# Nanobody substitutions against a NusG-like protein

The target is a NusG-like N-terminal domain-containing protein from Bacillota: MYVLQCISGKEADVQSEIFSQGYTARVPAAVRIERCGGRWLDRLRVLMPGYVFVDSPMHDDLYHSIKGVDGVIRWLDPGQPVPLYEDELAFIRCITPNNLPLLPLDIETEPCLKVREGPLAGLEHKVVSVDRRLRRIALCISVLGKEHTLTLSAQFN

The starting nanobody is: EVQLQESGGGLVQAGGSLRLSCAASGRTLILSTMGWFRQAPGKEREFVAEILLVHGRTYYADSVKGRFTISRDNAKNTVYLQMNSLKPEDTAVYYCAAIKLDGDDYAYWGQGTQVTVSS

Here is the predicted structure of the unmutated complex.
């Protein structure tokens, strides 16, 4: 699995184009519960703006086809695509099940923080903050050895 | 490119029913939400209903709640608006619209289909 940097807001367009070429790409996304005008609304949000994950074996046809896609800036690491570490790859696959967005998490806080079910169950050690008022949690993850914070919506039970 | 095509509009008597369809084509994988808007002559376009394609959660305008039902068929890239107990004030051009992933606003629009409810 390799990482593309793309123009923020173009992640879905890049993923769709990669798919049309017969390759697999993942864009981590989630349903976010957002407060708008005194109401709670569901919106679909990108978790890592500007990042697209190519889940295909690297070869010259793939490299050149994707480099030309509108909205792609570069492969990470610049000059040569570098594969994710195994734990990073496993996490990206975990949060993109069947290329579907994550639903809001189901969280228990008593007696301790627990994700009740879903792909993040058992990953509570990655949680760095909880905001019950905004119905959100933050996770710390790694991509190519660099830390990233993901914000997810949660229901607290 | 995403194209939206409405169908199923027409003339109906008050108290009657219609089902509108909106077929999406092109890059439909980028769509997160589909919805319906309507515009009566001399009035501003108003929200009618929306459905989030990933889990099917729905939202309705108060004026249509309990009478209209939005539904989806993801295999056909199609959403439906079942309109029951129609009133003359439901007369409008009905537009299908869509939001893309990470979008804040409806960016894709159909051409509209006329619904006329007679007294």
């Amino acid at each position: 699995m390799y990482v593309l940097q793309c123009i923020s807001g173009k992640e879905a367009d890049v993923q769709s184009e990669i798919f049309s070429q017969g390759y697999t790409a993942r864009v981590p996304a989630a349903v976010r519960i957002e407060r708008c005008g005194g109401r709670w609304l569901d919106r679909l949000r990108v978790l890592m703006p500007g990042y697209v994950f190519v889940d295909s074996p690297m070869h010259d046809d793939l490299y050149h086809s994707i480099k030309g896609v509108d909205g792609v800036i570069r492969w990470l690491d610049p000059g040569q695509p570098v594969p994710l570490y195994e734990d990073e790859l496993a996490f990206i696959r975990c949060i993109t099940p069947n290329n579907l967005p994550l639903l809001p998490l189901d969280i228990e806080t008593e007696p301790c923080l627990k994700v009740r079910e879903g792909p993040l169950a058992g990953l509570e050690h990655k949680v760095v903050s909880v905001d019950r008022r905004l119905r959100r949690i933050a996770l710390c993850i790694s991509v190519l050895g660099k830390e990233h914070t993901l914000t997810l919506s949660a229901q607290f039970n | 490119e995403v194209q939206l095509q409405e169908s199923g509009g027409g003339l109906v008597q008050a108290g009657g029913s219609l089902r509108l369809s909106c077929a999406a084509s092109g890059r439909t994988l980028i769509l997160s939400t589909m919805g319906w808007f309507r515009q009566a002559p001399g009035k501003e376009r108003e929200f009618v209903a929306e459905i989030l394609l990933v889990h099917g959660r729905t939202y309705y305008a108060d004026s249509v709640k309990g009478r209209f039902t939005i539904s989806r068929d993801n295999a056909k890239n199609t959403v439906y608006l079942q309109m029951n107990s129609l009133k003359p004030e439901d007369t409008a051009v009905y537009y299908c619209a869509a939001i893309k992933l990470d979008g804040d606003d409806y960016a894709y629009w159909g051409q509209g289909t006329q619904v006329t409810v007679s007294s």

The site includes a target helix carrying A12, D13, S16 and E17, nearby loop residue G9, and a strand running from W40 to V46. Binder CDR1 faces the helix, CDR2 meets the strand around target D42, and CDR3 reaches both. Numbering is sequential along each chain, and residues belong to the binder unless marked as the target's.

All structures and outcomes here are computed predictions, not measurements. Each variant is compared with the parent sequence, the best design up to that point.

## I30M/G103Q

The modeled complex suggests that I30M/G103Q loosens binding. In CDR1, I30 packs against target A12, whereas methionine only grazes target A12 and D13. In CDR3, glutamine loses the backbone hydrogen bond from G103 to target R45. The E50 salt bridge to target R43 and the Y59 contacts with the strand also disappear, suggesting a wider disturbance.

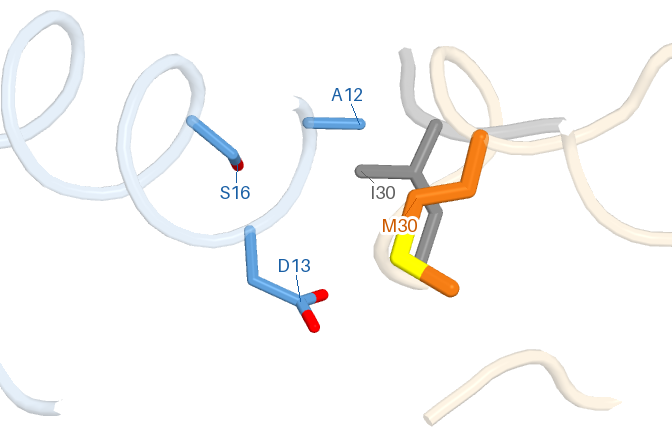
I30M near target A12, D13 and S16, with the old side chain gray, the new one orange and target residues blue. Here and below, any dashes link polar atoms that lie close in one sampled model; the description keeps to bonds found in a majority of the models.

## L52I/R57I

With L52I/R57I included, the binder is predicted to fall far short of the parent sequence. In the parent's CDR2, L52 rests on target V31 and R57 forms a salt bridge with target D42. Isoleucine cannot supply that charge, but the variant has no reliable pose to show which change matters.

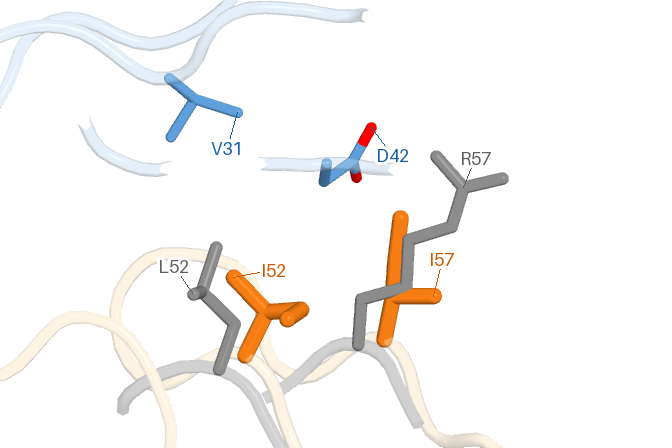
L52I/R57I with target V31 and D42.

## R27T/L29E

R27T/L29E merits a look because it sharply impairs predicted binding. R27 in CDR1 pairs with target D13 and E17, while L29 has no stable contact. The variant cannot be placed with confidence. Removing a positive charge and adding a negative one near an acidic helix plausibly explains the loss.

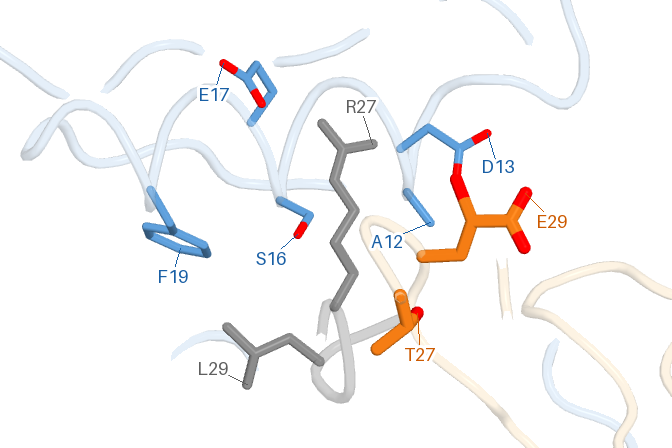
R27T/L29E with target A12, D13, S16 and E17.

## L29S/D102N

The L29S/D102N variant's predicted affinity sinks below that of the parent sequence. S29 gains a hydrogen bond to target S16, and N102 in CDR3 keeps all of the aspartate's contacts along target L44, R45 and V46. However, H55 stops packing on target D42, and Y59 loses its hold on target L41 and D42. The local contacts do not explain these CDR2 losses.

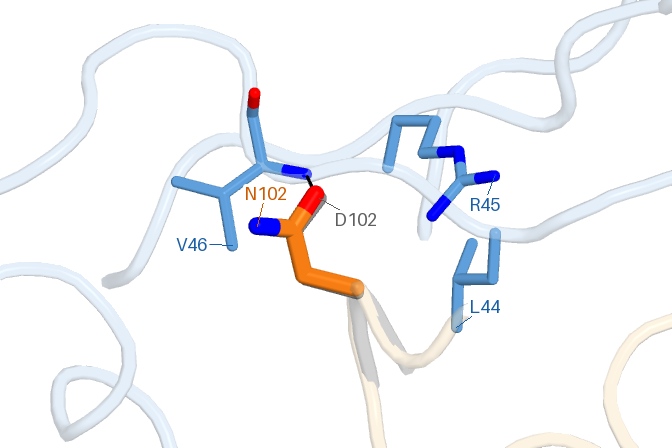
D102N beside target L44, R45 and V46.

## R57I

Modeling suggests that R57I alone greatly weakens binding. The salt bridge to target D42 is no longer possible, and no dependable pose emerges. This substitution could account for the L52I/R57I result by itself, and a branched hydrophobic side chain appears poorly suited to this acidic partner.

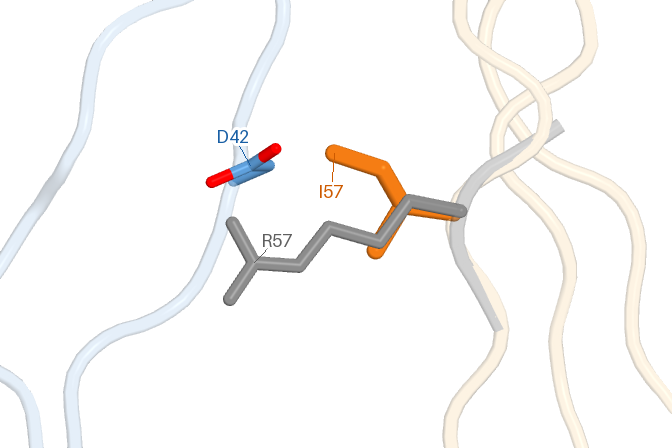
R57I laid onto the parent's pose beside target D42.

## I30F/L52Y

When it carries I30F/L52Y, the binder is expected to underperform the parent sequence by a wide margin. Aromatic rings replace the aliphatic side chains that meet target A12 and V31, and the binding pose becomes uncertain. Crowding at either position is a possible cause.

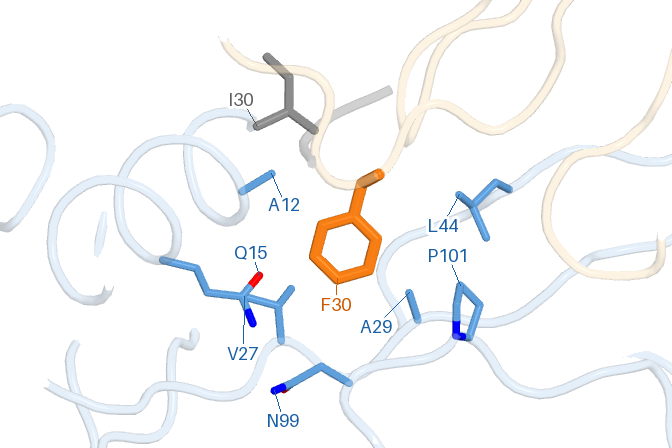
I30F with target A12, Q15, A29 and L44 among the surrounding residues.

## D104N

D104N is of interest because it leaves predicted binding about unchanged. In CDR3, the salt bridge to target R45 becomes a hydrogen bond, so a neutral polar partner seems sufficient. The starting design remains the parent sequence.

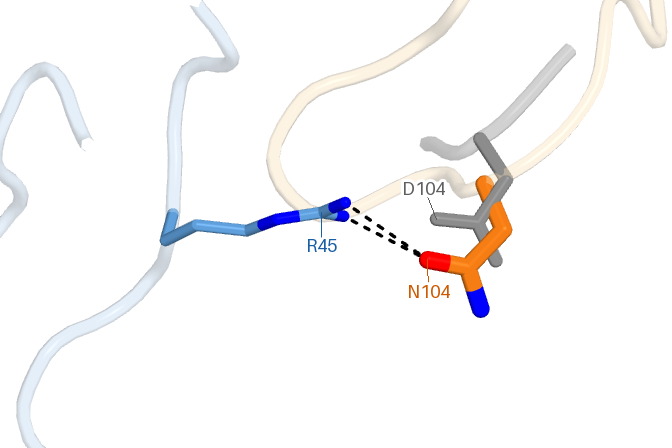
D104N beside target R45.

## I30T/K100R

The computed affinity of I30T/K100R rises above that of the parent sequence. T30 keeps the packing on target A12 and adds target D13. R100 in CDR3 preserves the lysine's salt bridge to target D13 and its hydrogen bond to the backbone of target G9. A small polar residue and a broader charged group may both suit this acidic surface, though their effects are not separated. Both are carried forward.

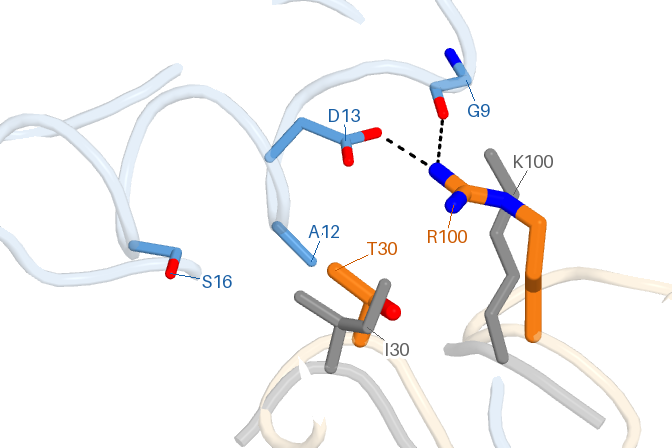
I30T/K100R with target G9, A12, D13 and S16.

## L52V

The modeled complex indicates that L52V tightens binding. In the current parent, L52 packs on target D42, whereas valine only brushes target D42 and L44. Meanwhile, V54 gains packing on target L44 and L101 on target A29. The shorter side chain may let its neighbors settle closer. L52V joins the parent sequence.

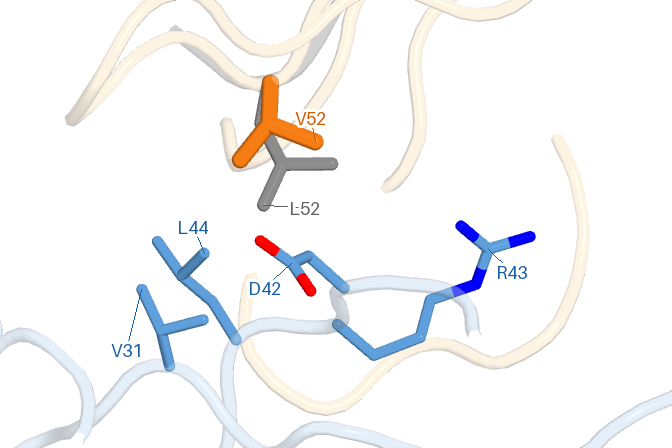
L52V with target V31, D42, R43 and L44.

## R57K/G103E

With R57K/G103E present, the binder is predicted to underperform the parent sequence. K57 retains the salt bridge to target D42, and E103 retains the backbone hydrogen bond to target R45. The losses lie elsewhere: T30 with target D13, V54 with target L44, and R100 with target G9. A small shift in seating is possible, but neither substitution can be singled out.

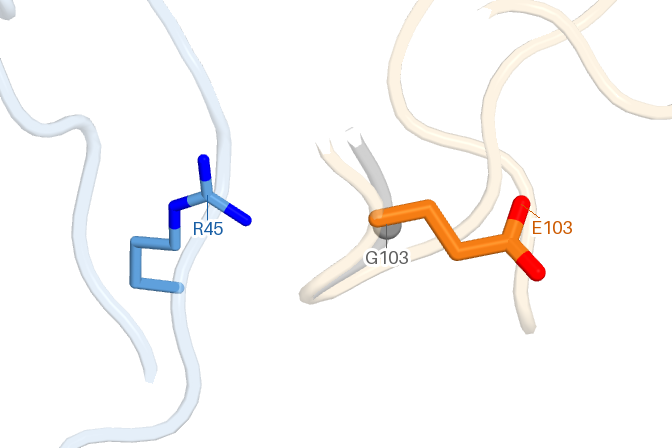
G103E beside target R45.

## H55N/L101V

H55N/L101V deserves attention because it improves predicted binding. In CDR2, N55 keeps the histidine's hydrogen bond to target D42 but gives up packing on target V31, D42 and L103. In CDR3, L101 touches target A29, L44, R45 and V46, whereas valine touches target A12 and L44. V54 also loses packing, and D104 comes near the like-charged target E34, so the contacts do not readily explain the gain. Both substitutions are carried forward.

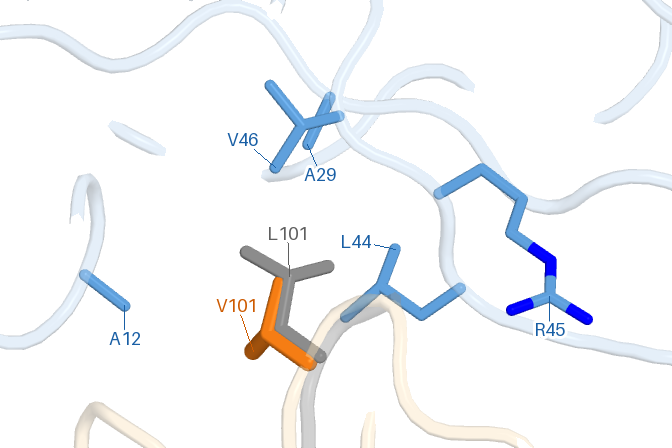
L101V with target A12, A29, L44, R45 and V46.

## D102E/G103R

The predicted affinity of D102E/G103R drops far below that of the parent sequence. E102 keeps the contacts along target L44 to V46, but R103 loses the backbone hydrogen bond to target R45 and only skims target R43 and R45. V101 leaves target A12, and a new salt bridge from D104 to target R43 does not compensate. Added bulk and positive charge near two target arginines may be responsible.

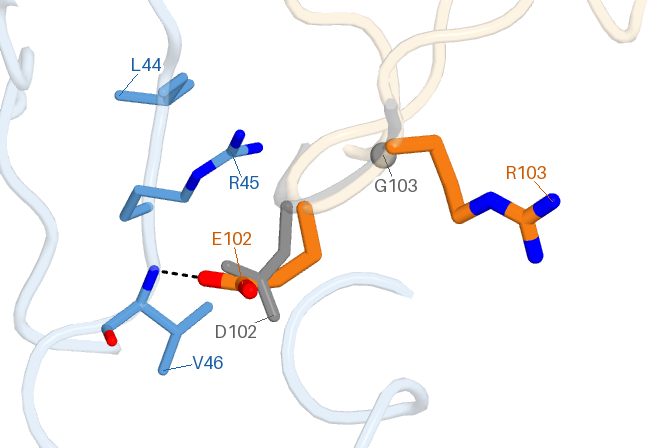
D102E/G103R with target L44, R45 and V46.

## R100F

The model suggests that R100F loosens binding substantially. Phenylalanine can reproduce neither the salt bridge to target D13 nor the hydrogen bond to target G9, and it finds no lasting contact. These polar interactions therefore appear central to the interface.

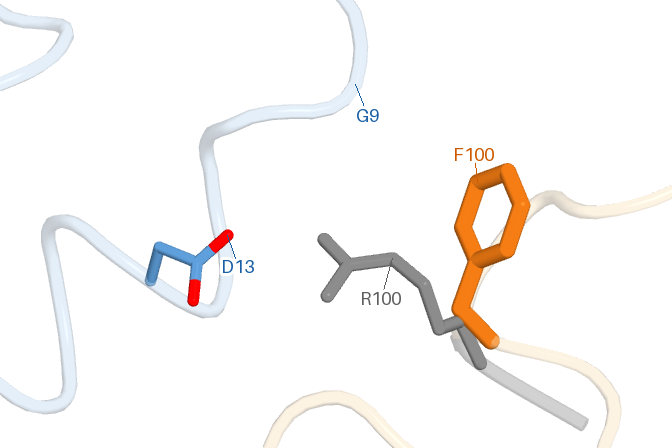
R100F near target G9 and D13.

## G103I/D104E

As long as G103I/D104E is included, the binder is expected to trail the parent sequence by far. Both parent residues bond to target R45, and the variant yields no trustworthy pose. Glutamate preserves the charge, which makes the branched isoleucine the likelier cause, although this is not isolated.

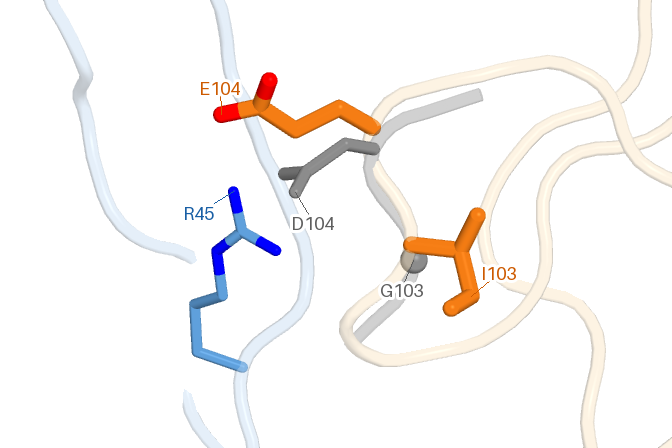
G103I/D104E beside target R45.

## G103Y

G103Y is worth examining because it impairs predicted binding on its own. Tyrosine loses the backbone hydrogen bond to target R45 and makes only glancing contact with target R43 and R45, while V101 again leaves target A12. Glycine's small size or backbone flexibility probably helps CDR3 lie against the strand.

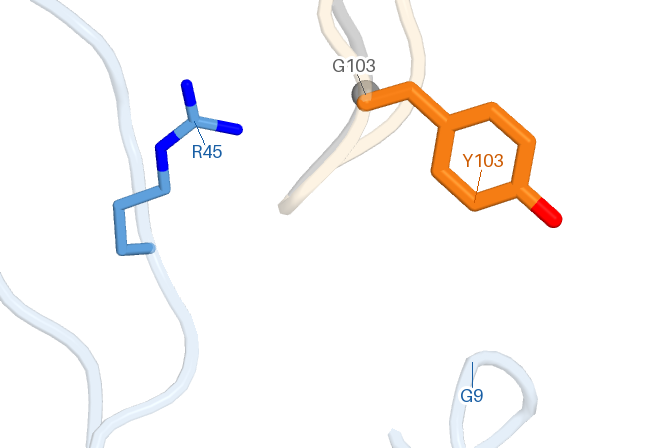
G103Y with target G9 and R45.

## Final design

The best design combines I30T, L52V, H55N, K100R and L101V. It has a confidently modeled interface and is predicted to bind far better than the starting nanobody.

Its sequence is: EVQLQESGGGLVQAGGSLRLSCAASGRTLTLSTMGWFRQAPGKEREFVAEIVLVNGRTYYADSVKGRFTISRDNAKNTVYLQMNSLKPEDTAVYYCAAIRVDGDDYAYWGQGTQVTVSS

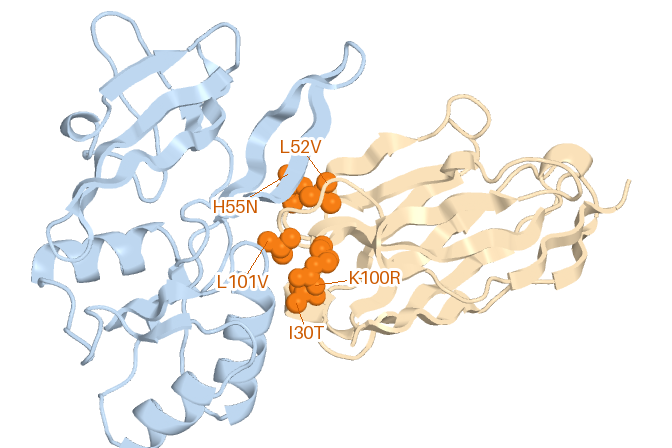
The final complex, with the target pale blue, the binder pale orange and side chains that differ from the start shown as orange spheres.

## What the target wants from a binder

The predictions favor positive charge facing the acidic helix, with R100 reaching target D13 and G9, and R27 reaching target D13 and E17. They also favor arginine at 57 beside target D42, although the final model shows packing there instead of a salt bridge. N55 and Y59 add hydrogen bonds to target D42, and E50 pairs with target R43.

Along the strand, D102 and G103 supply backbone hydrogen bonds to target L44 and R45. Every variant that replaces G103 fares worse, while position 104 accepts aspartate or asparagine. Compact side chains are favored at 52 and, on the evidence of paired substitutions, at 30, 55 and 101.

The predictions argue against hydrophobic replacements at 57 or 100 and against any side chain at 103. Less certainly, they disfavor aromatic rings at 30 and 52 and a more acidic CDR1.